Mutating an antibody against a Cellvibrio acyl carrier protein

The target was an acyl carrier protein from Cellvibrio.

Target sequence: MIHTRDSLLTRIADILQEQFDVEPGSITLDSRLREDLDIDSIDAVNLMIELKSITAKQITLENFHQVKTIGDLIDAILAFLSQENAQGQAAH

Starting antibody Fv, with heavy chain (HC) and light chain (LC) each numbered sequentially: VH: QVQLQQSGAELMKPGASVKISCKATGYAFTKFDMAWVKQRPGHGLEWIGEIDPYYGDTNYNEKFKGKATFTADTSSNTAYMQLSSLTSEDSAVYYCARFIWLFKIFDYWGQGTTLTVSS VL: DIQMTQTTSSLSASLGDRVTISCRASQDISNLLNWYQQKPDGTVKLLIYYTSNLASGVPSRFSGSGSGTDYSLTISNLEQEDIATYFCQQGASLPITFGGGTKLEIK

This is the structural model for those sequences.
């Protein structure tokens, strides 16, 4: 499965519309999860798990502490996935 | 290194107002909310609310609406809480804390500011 | 509001002991449970977030567990520096609420 900014945005938008009744026009990289989309913390955690790219135990402050917008969420997921691949290969 | 430095202890009379400051260093001030927490013996820790310093948005615990007012100054990286119409019930230690919305975490705390309201 | 209950307000233990502090929520909080340490001088730090994740710089003798409404903090091999009051806090629903605290003392 290839994770790109565009593929994650599409997946997140689908989940938000389908499961959280978020209007399609309100979903942009600059959309604020809490203030613009009315997504609470537990919904954001469940959203990340729904993407099947990460597990609940992989959601840590080191990877996700600066998440306020859709773009922040996507960037945090992509950074985490890039870091996991490097650590799995380094095996020191 | 994240540090939150609060203003010093205050001794106030009933009916007055007080403004407590919280200066942040060691991180991007506008990327995190600043929360405020009250600690009073017998009442434990109470969440007062938080401010988003970039947008200026605030979220108050309903219990403290009308009592507490948050502001932030991004030029000095300082958050403020004003408490109005002070009573003896406002005597407490007040903390600022950096707030991470995702898990509703207070990950770094100021040293606390003791407020004493007495006649 | 979600009420957080720490039924043990004060606890005495010996150095090297294994200590467990309990926290109960009035409803399911879906693992959005955090733990804080307040030292006698009033300094507060995050210990554990999202039930079981250690915050940066927290010694591995601290651990958290639980689910649903029942959560616990465990200190294995108690040290002198662990004299503190420990608070749980839920993040599942507004208003954010804390437990009443458990004061840990060394015999």
């Amino acid at each position: 499965m290839i994770h790109t900014r565009d593929s994650l945005l599409t997946r997140i938008a689908d989940i938000l519309q389908e499961q959280f009744d978020v209007e399609p026009g309100s979903i942009t990289l600059d959309s604020r999860l809490r203030e613009d989309l009315d997504i609470d913390s537990i919904d954001a955690v469940n959203l990340m798990i729904e993407l099947k790219s990460i597990t609940a135990k992989q959601i840590t402050l080191e990877n996700f502490h600066q998440v306020k917008t859709i773009g922040d969420l996507i960037d945090a997921i992509l950074a985490f996935l890039s870091q996991e691949n490097a650590q799995g290969q380094a095996a020191h | 290194q994240v540090q939150l430095q609060q203003s010093g202890a205050e001794l106030m009379k009933p009916g007055a107002s007080v403004k407590i400051s919280c200066k942040a260093t060691g991180y991007a001030f506008t990327k995190f909310d600043m929360a405020w927490v009250k600690q009073r013996p017998g009442h434990g820790l109470e969440w007062i609310g938080e401010i988003d310093p970039y947008y200026g948005d605030t979220n108050y615990n309903e219990k403290f609406k009308g009592k507490a007012t948050f502001t932030a100054d991004t030029s000095s990286n300082t958050a403020y809480m004003q408490l109005s119409s002070l009573t003896s019930e406002d005597s407490a230690v007040y903390y600022c804390a950096r707030f991470i919305w995702l898990f509703k975490i207070f990950d770094y705390w100021g040293q606390g500011t003791t407020l004493t309201v007495s006649s | 509001d979600i009420q957080m209950t720490q039924t043990t307000s004060s606890l005495s233990a010996s150095l090297g002991d294994r200590v467990t502090i309990s926290c109960r929520a009035s409803q399911d909080i879906s693992n959005l449970l955090n733990w804080y340490q307040q030292k006698p001088d009033g300094t507060v730090k995050l210990l554990i977030y999202y039930t079981s994740n250690l915050a940066s710089g927290v010694p591995s003798r601290f651990s958290g567990s639980g689910s649903g409404t029942d959560y616990s903090l465990t200190i294995s091999n108690l040290e002198q520096e662990d004299i503190a009051t420990y608070f749980c806090q839920q993040g599942a629903s507004l208003p954010i609420t804390f437990g009443g605290g458990t004061k840990l003392e060394i015999k």

The structures and binding effects described here, however plausible, were computed and not measured.

The first variant changed HC tryptophan 101 to histidine and LC alanine 55 to glutamine, and was predicted to boost binding. In CDR-H3, the tryptophan had rested against target Leu33, Arg34, Asp40, Ser41 and Ala44, with a backbone hydrogen bond to Ser41. The smaller, more polar histidine hydrogen-bonded to target Glu35, packed against Arg34 and Lys68, and directed its backbone bond to Arg34. The antibody shifted, bringing HC Leu102 onto target Ala44 and Val67 while giving up, among other contacts, the salt bridge from HC Asp33 to target Arg34. LC position 55, in CDR-L2, made no lasting contact in either form, so histidine's fit among charged neighbours seemed the likelier cause. This variant became the working design.

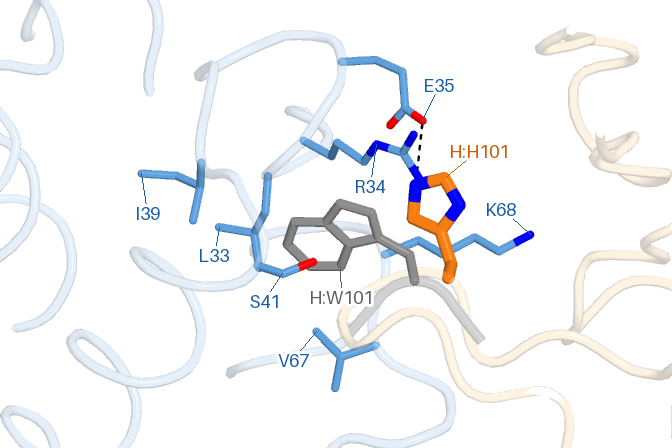
HC tryptophan 101 to histidine near target Arg34, Glu35 and Lys68, with the old side chain gray, the new one orange and target residues blue. These views use one predicted model apiece and draw its polar contacts as dashes; the text follows the consensus of the predictions, so the two can differ.

Changing HC tyrosine 55 to asparagine together with HC leucine 102 to tryptophan was predicted to diminish binding sharply. No reliable pose emerged, leaving only the old contacts to reason from. The CDR-H2 tyrosine had lain against target Arg32, and the leucine had fitted among target Leu33, Ala44 and Val67. Asparagine offered less surface, while tryptophan may have overfilled the leucine's space. Neither mutation was kept.

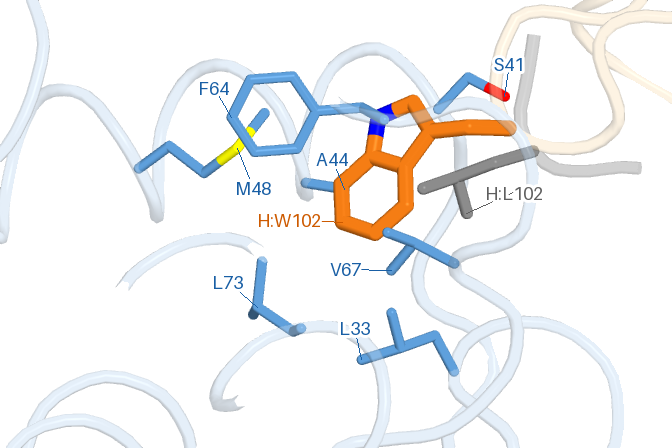
HC leucine 102 to tryptophan beside target Leu33, Ala44 and Val67.

The next variant, LC leucine 32 to proline with LC tyrosine 50 to histidine, was also expected to diminish binding greatly, and could not be placed with confidence. The CDR-L1 leucine had covered target Ser41, Ile42 and Val45, and the CDR-L2 tyrosine had covered Val45 and Leu61. Both replacements probably shielded this largely nonpolar helical surface less well. The working design stayed as it was.

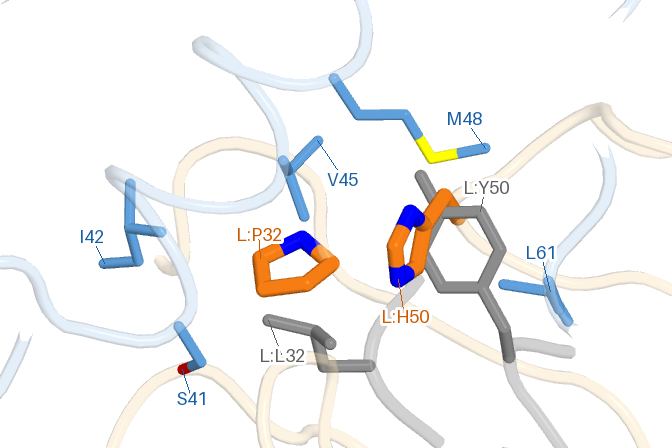
LC leucine 32 to proline and tyrosine 50 to histidine, with target Ile42, Val45 and Leu61.

For HC aspartate 52 to phenylalanine plus LC tyrosine 49 to arginine, the prediction was severely diminished binding, with no dependable pose. The CDR-H2 aspartate had formed a salt bridge with target Lys68, which phenylalanine could not reproduce. The tyrosine, a framework residue, had packed against target Leu61 and Glu62 and hydrogen-bonded to the latter. Arginine could in principle have paired with that glutamate, but nothing showed that it did. The pair was dropped.

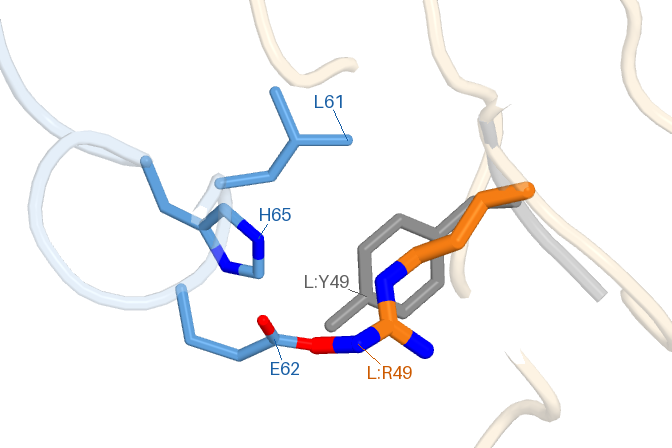
LC tyrosine 49 to arginine near target Leu61, Glu62 and His65.

HC leucine 102 to glycine, HC lysine 104 to alanine and LC alanine 92 to tyrosine were together predicted to diminish binding drastically. The complex became uncertain, and the variant was discarded. Glycine removed the side chain that had reached target Leu33, Ala44 and Val67. The lysine had hydrogen-bonded to target Ser41 but sat near the like-charged Arg34, and alanine eliminated both features. In CDR-L3, tyrosine may have been too bulky where alanine had met target Ile42.

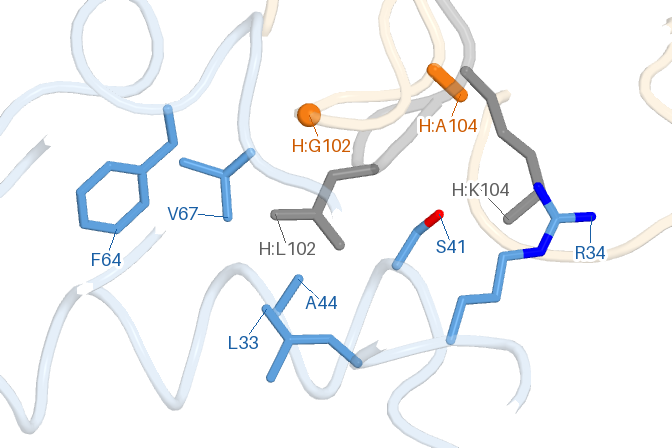
HC leucine 102 to glycine and lysine 104 to alanine, overlaid on the earlier design's pose near target Arg34, Ser41, Ala44 and Val67.

A variant carrying HC aspartate 57 to glutamate and LC glycine 91 to arginine was computed to diminish binding steeply. It gave no trustworthy pose and was set aside. The CDR-H2 aspartate had paired with target Arg32, and glutamate preserved the charge on a longer arm. The CDR-L3 glycine had made a backbone hydrogen bond to target Ser41, so adding a long, charged side chain at such close quarters was the more suspect change.

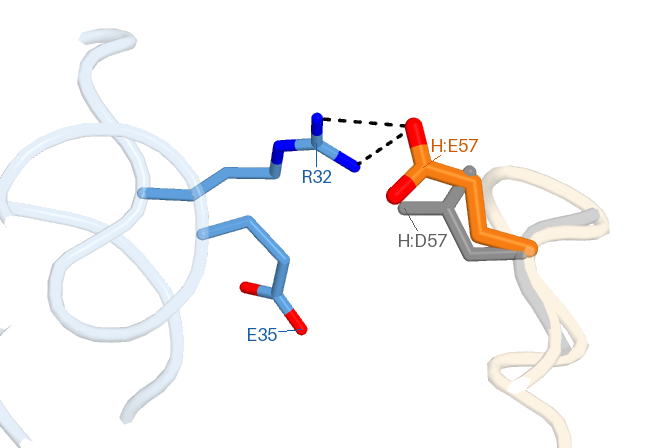
HC aspartate 57 to glutamate near target Arg32 and Glu35.

With HC lysine 31 to asparagine and HC isoleucine 100 to serine, binding was predicted to diminish substantially, and the pose was again unresolved. The CDR-H1 lysine had leaned on target Gln66 and the CDR-H3 isoleucine on neighbouring His65. Shorter side chains may have left this target loop poorly covered. Neither was carried forward.

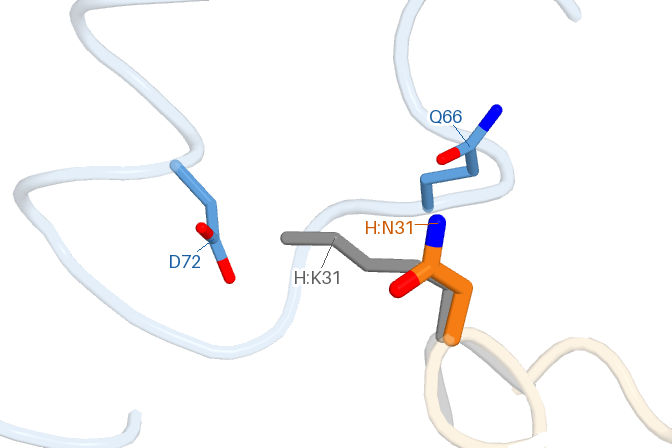
HC lysine 31 to asparagine, overlaid on the earlier design's pose with target Gln66 and Asp72.

Pairing HC isoleucine 100 to phenylalanine with LC leucine 32 to lysine was likewise expected to diminish binding heavily, with no convincing placement. Phenylalanine put a larger, flat ring where isoleucine had met target His65. Lysine brought a charge to the position facing target Ile42 and Val45, where burying it would probably have been costly. The working design was retained.

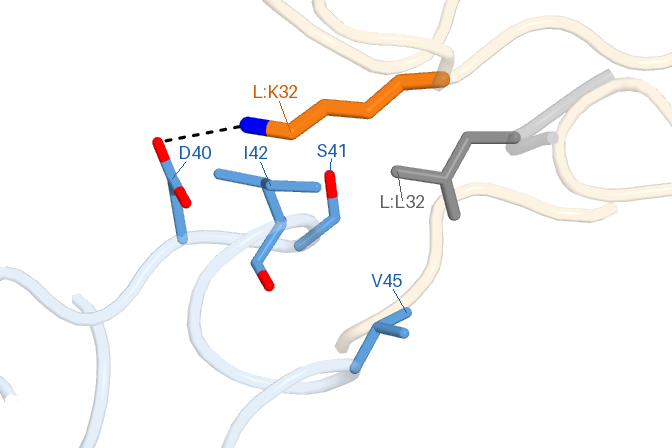
LC leucine 32 to lysine beside target Ser41, Ile42 and Val45.

Next came HC asparagine 59 to leucine and HC isoleucine 105 to leucine, which were predicted to diminish binding markedly. The asparagine, in CDR-H2, had only grazed target Arg34, and the isoleucine, in CDR-H3, had only brushed His65. Such faint contacts did not explain why a confident pose was lost. Both mutations were abandoned.

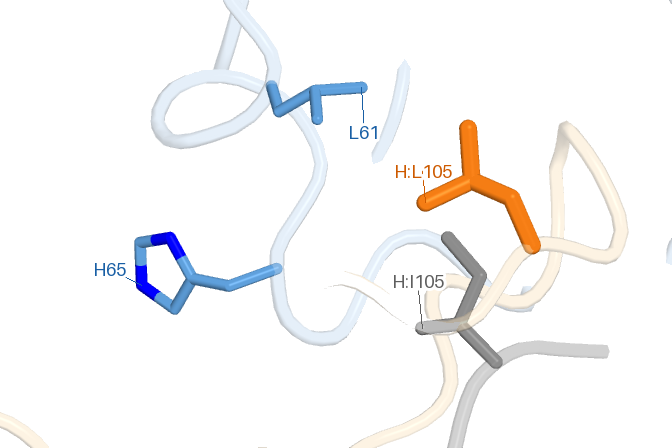
HC isoleucine 105 to leucine near target Leu61 and His65.

HC lysine 104 to leucine combined with LC leucine 94 to tyrosine was predicted to boost binding. The new CDR-H3 leucine gave up the hydrogen bond to target Ser41 and packed against Arg34, where lysine had placed a like charge. The CDR-L3 tyrosine also settled against Arg34, although its predecessor had made no stable contact. HC Leu102 gained a backbone hydrogen bond to that arginine, and HC Phe103 reached target Met48. Arginine's long chain and flat head pack well against aliphatic and aromatic groups, so covering it without repulsion plausibly helped, though the credit could not be divided. This became the working design.

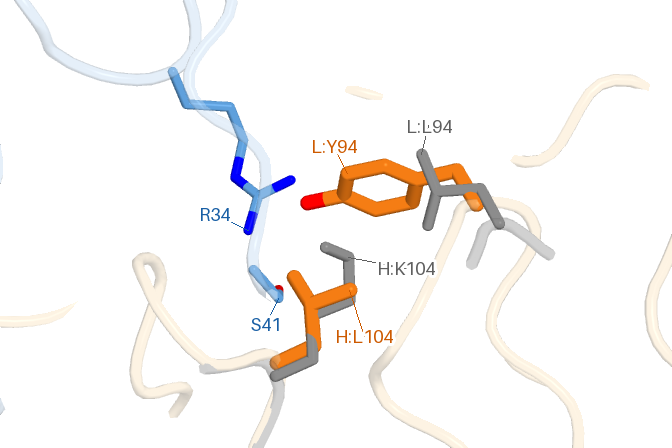
HC lysine 104 to leucine and LC leucine 94 to tyrosine, with target Arg34 and Ser41.

On that background, HC aspartate 57 to asparagine, HC phenylalanine 99 to leucine and HC phenylalanine 103 to tryptophan were computed to boost binding further. At position 103 in CDR-H3, tryptophan kept phenylalanine's packing against target Ala44, Val45, Met48, Leu61 and Phe64 and added a hydrogen bond to the Leu61 backbone. An indole ring, both hydrophobic and able to donate such a bond, appeared well suited here. LC Tyr49 gained a hydrogen bond to target Glu62 and LC Leu32 picked up Val45, while HC Leu102 left target Leu33. HC Asn57 surrendered the salt bridge and only skimmed target Arg32 and Glu35, suggesting that the bridge was dispensable. HC position 99 had no steady contact before or after. All three mutations entered the working design.

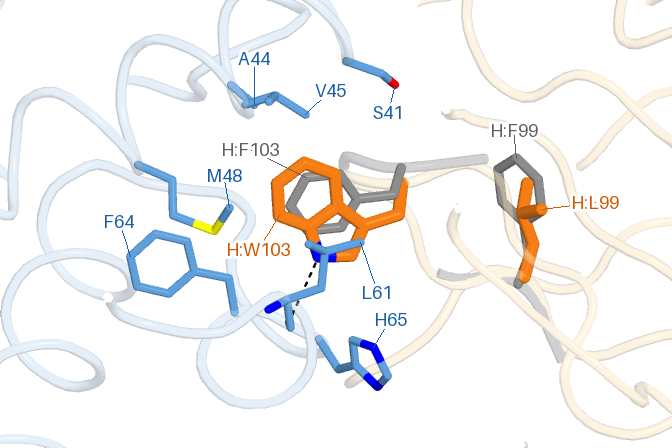
HC phenylalanine 103 to tryptophan and phenylalanine 99 to leucine, with target Val45, Met48, Leu61 and Phe64.

Introducing HC leucine 102 to lysine and LC leucine 32 to glutamine was predicted to diminish binding severely, and left no credible pose. The HC leucine had nestled against target Ala44, Phe64 and Val67, and the LC leucine against Ser41, Ile42 and Val45. As with the earlier substitutions at these sites, a medium-sized hydrophobic side chain seemed hard to replace. Both leucines stayed.

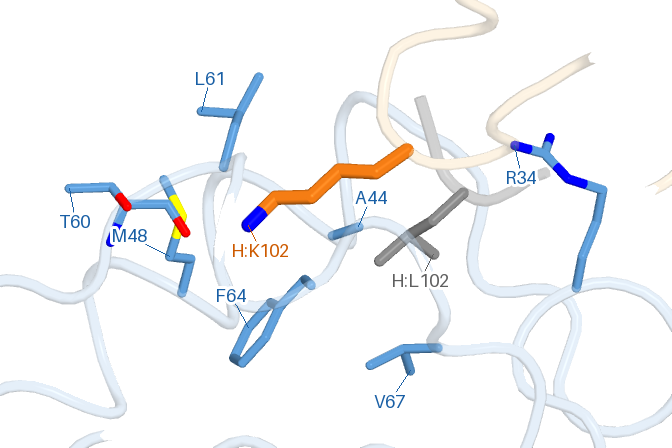
HC leucine 102 to lysine, overlaid on the earlier design's pose near target Ala44, Phe64 and Val67.

HC isoleucine 100 to glutamine with LC serine 30 to phenylalanine was expected to diminish binding. The glutamine still touched target His65, and the CDR-L1 phenylalanine still touched Ile42. CDR-H1 even gained contacts with target His65, Gln66 and Lys68. However, HC Leu102 lost target Phe64, and the hydrogen bonds from HC Trp103 to target Leu61 and from LC Tyr49 to target Glu62 disappeared. The peripheral gains apparently did not repay those losses, and the variant was passed over.

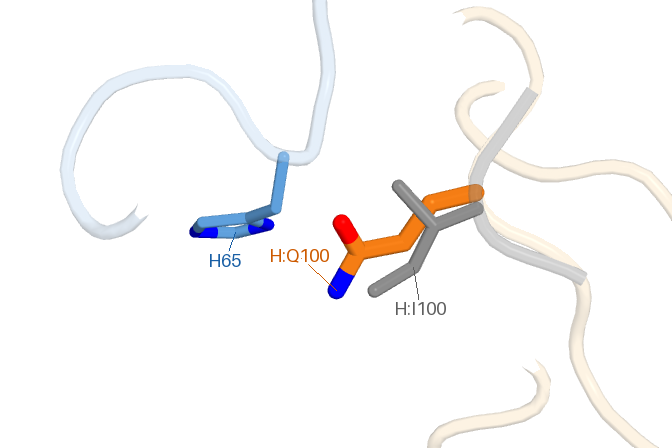
HC isoleucine 100 to glutamine beside target His65.

When HC aspartate 52 to arginine accompanied HC isoleucine 105 to glutamine, predicted binding diminished greatly and no pose could be trusted. Arginine replaced the salt bridge to target Lys68 with a probable repulsion, while the isoleucine had scarcely reached target His65. Along with the earlier phenylalanine variant, this suggested a preference for negative charge at HC position 52. The working design was unchanged.

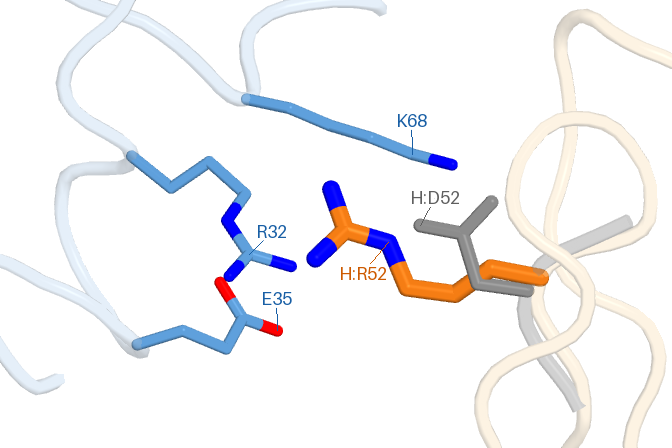
HC aspartate 52 to arginine, overlaid on the earlier design's pose with target Arg32, Glu35 and Lys68.

LC tyrosine 50 to glutamine and LC alanine 92 to valine were jointly predicted to diminish binding by a wide margin. Valine kept alanine's contact with target Ile42, added Asp40, and made backbone hydrogen bonds to Arg34 and Ser41. Glutamine, however, lost the tyrosine's hold on target Val45 and hardly met Leu61. HC Trp103 lost target Phe64 and its bond to Leu61, and HC Tyr55 left target Arg32. The extra hydrogen bonds seemed a poor exchange for the lost aromatic packing, and neither mutation was adopted.

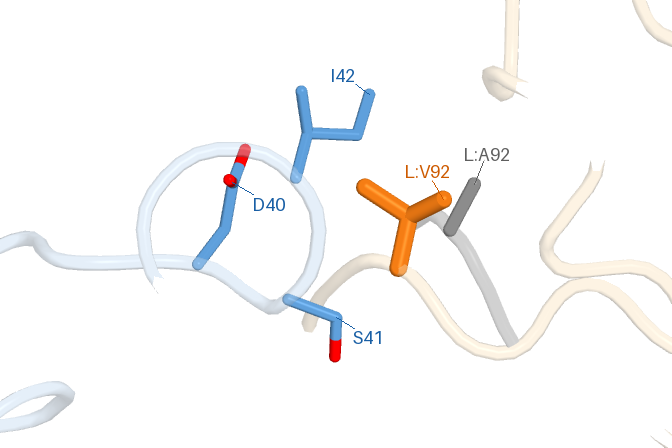
LC alanine 92 to valine near target Asp40, Ser41 and Ile42.

For HC tryptophan 103 to phenylalanine, HC phenylalanine 106 to methionine and LC serine 30 to proline, binding was computed to diminish sharply. The restored phenylalanine touched target Val45, Met48 and Ile59, but lost Ala44, Leu61, Phe64 and the hydrogen bond. The methionine in CDR-H3, like its predecessor, made no consistent contact, and the proline still met target Ile42. HC Asn57 gained a hydrogen bond to target Arg32, but HC Leu102 slipped off Phe64 and LC Leu32 off Val45. This supported a role for tryptophan without isolating it, and the variant was not kept.

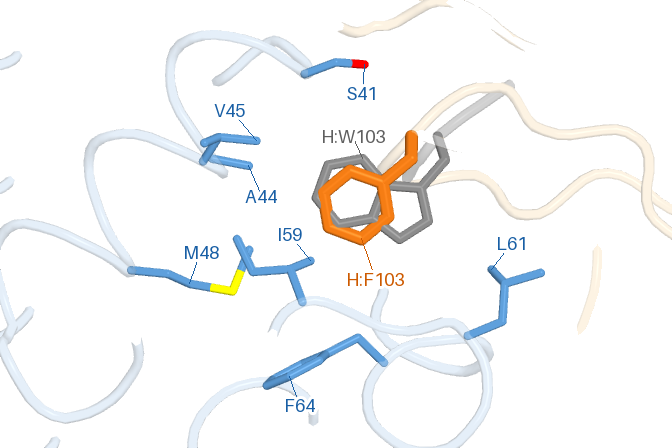
HC tryptophan 103 to phenylalanine among target Val45, Met48, Ile59, Leu61 and Phe64.

The best design overall was therefore the working design carrying HC Asn57, Leu99, His101, Trp103 and Leu104 with LC Gln55 and Tyr94. Its interface was modelled with confidence, and its mutations were predicted to boost binding greatly over the starting antibody.

Final sequence: VH: QVQLQQSGAELMKPGASVKISCKATGYAFTKFDMAWVKQRPGHGLEWIGEIDPYYGNTNYNEKFKGKATFTADTSSNTAYMQLSSLTSEDSAVYYCARLIHLWLIFDYWGQGTTLTVSS VL: DIQMTQTTSSLSASLGDRVTISCRASQDISNLLNWYQQKPDGTVKLLIYYTSNLQSGVPSRFSGSGSGTDYSLTISNLEQEDIATYFCQQGASYPITFGGGTKLEIK

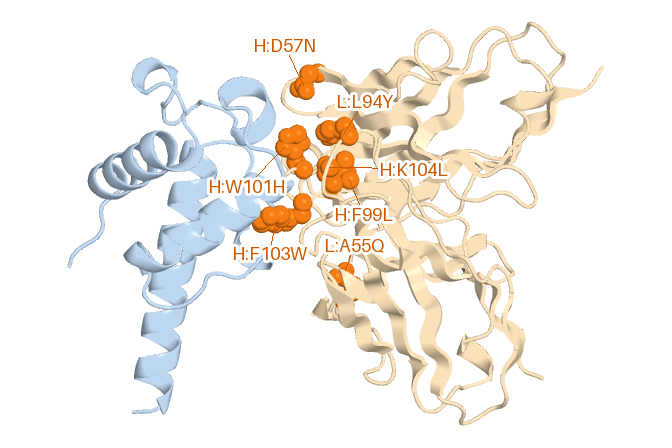
The whole final complex, with the target pale blue, the antibody pale orange and side chains differing from the start as orange spheres.

The predictions favored close hydrophobic coverage of the target's helical face. HC Leu102 supplied a medium aliphatic side chain for target Ala44, Phe64 and Val67, while HC Trp103 spread over Val45, Met48 and Leu61 and bonded to the Leu61 backbone. LC Leu32 and the ring of LC Tyr50 extended the cover across target Ile42, Val45 and Leu61. Around this core, they favored uncharged packing on target Arg34 from HC Leu104 and LC Tyr94, and hydrogen bonds from HC His101 to target Glu35 and LC Tyr49 to target Glu62. Target Lys68 was paired with acidic HC Asp33 and Asp52, His65 with HC Ile100, and Arg32 with HC Tyr55, while small LC Gly91 and Ala92 sat by target Ser41 and Ile42.

Because mutations always came in groups, each preference remained an inference. Taken together, the predictions argued against positive charge facing target Arg34 or Lys68, polar or poorly sized replacements for the core leucines, bulk at LC positions 91 and 92, and new edge contacts bought by loosening the grip on target Leu61 and Phe64.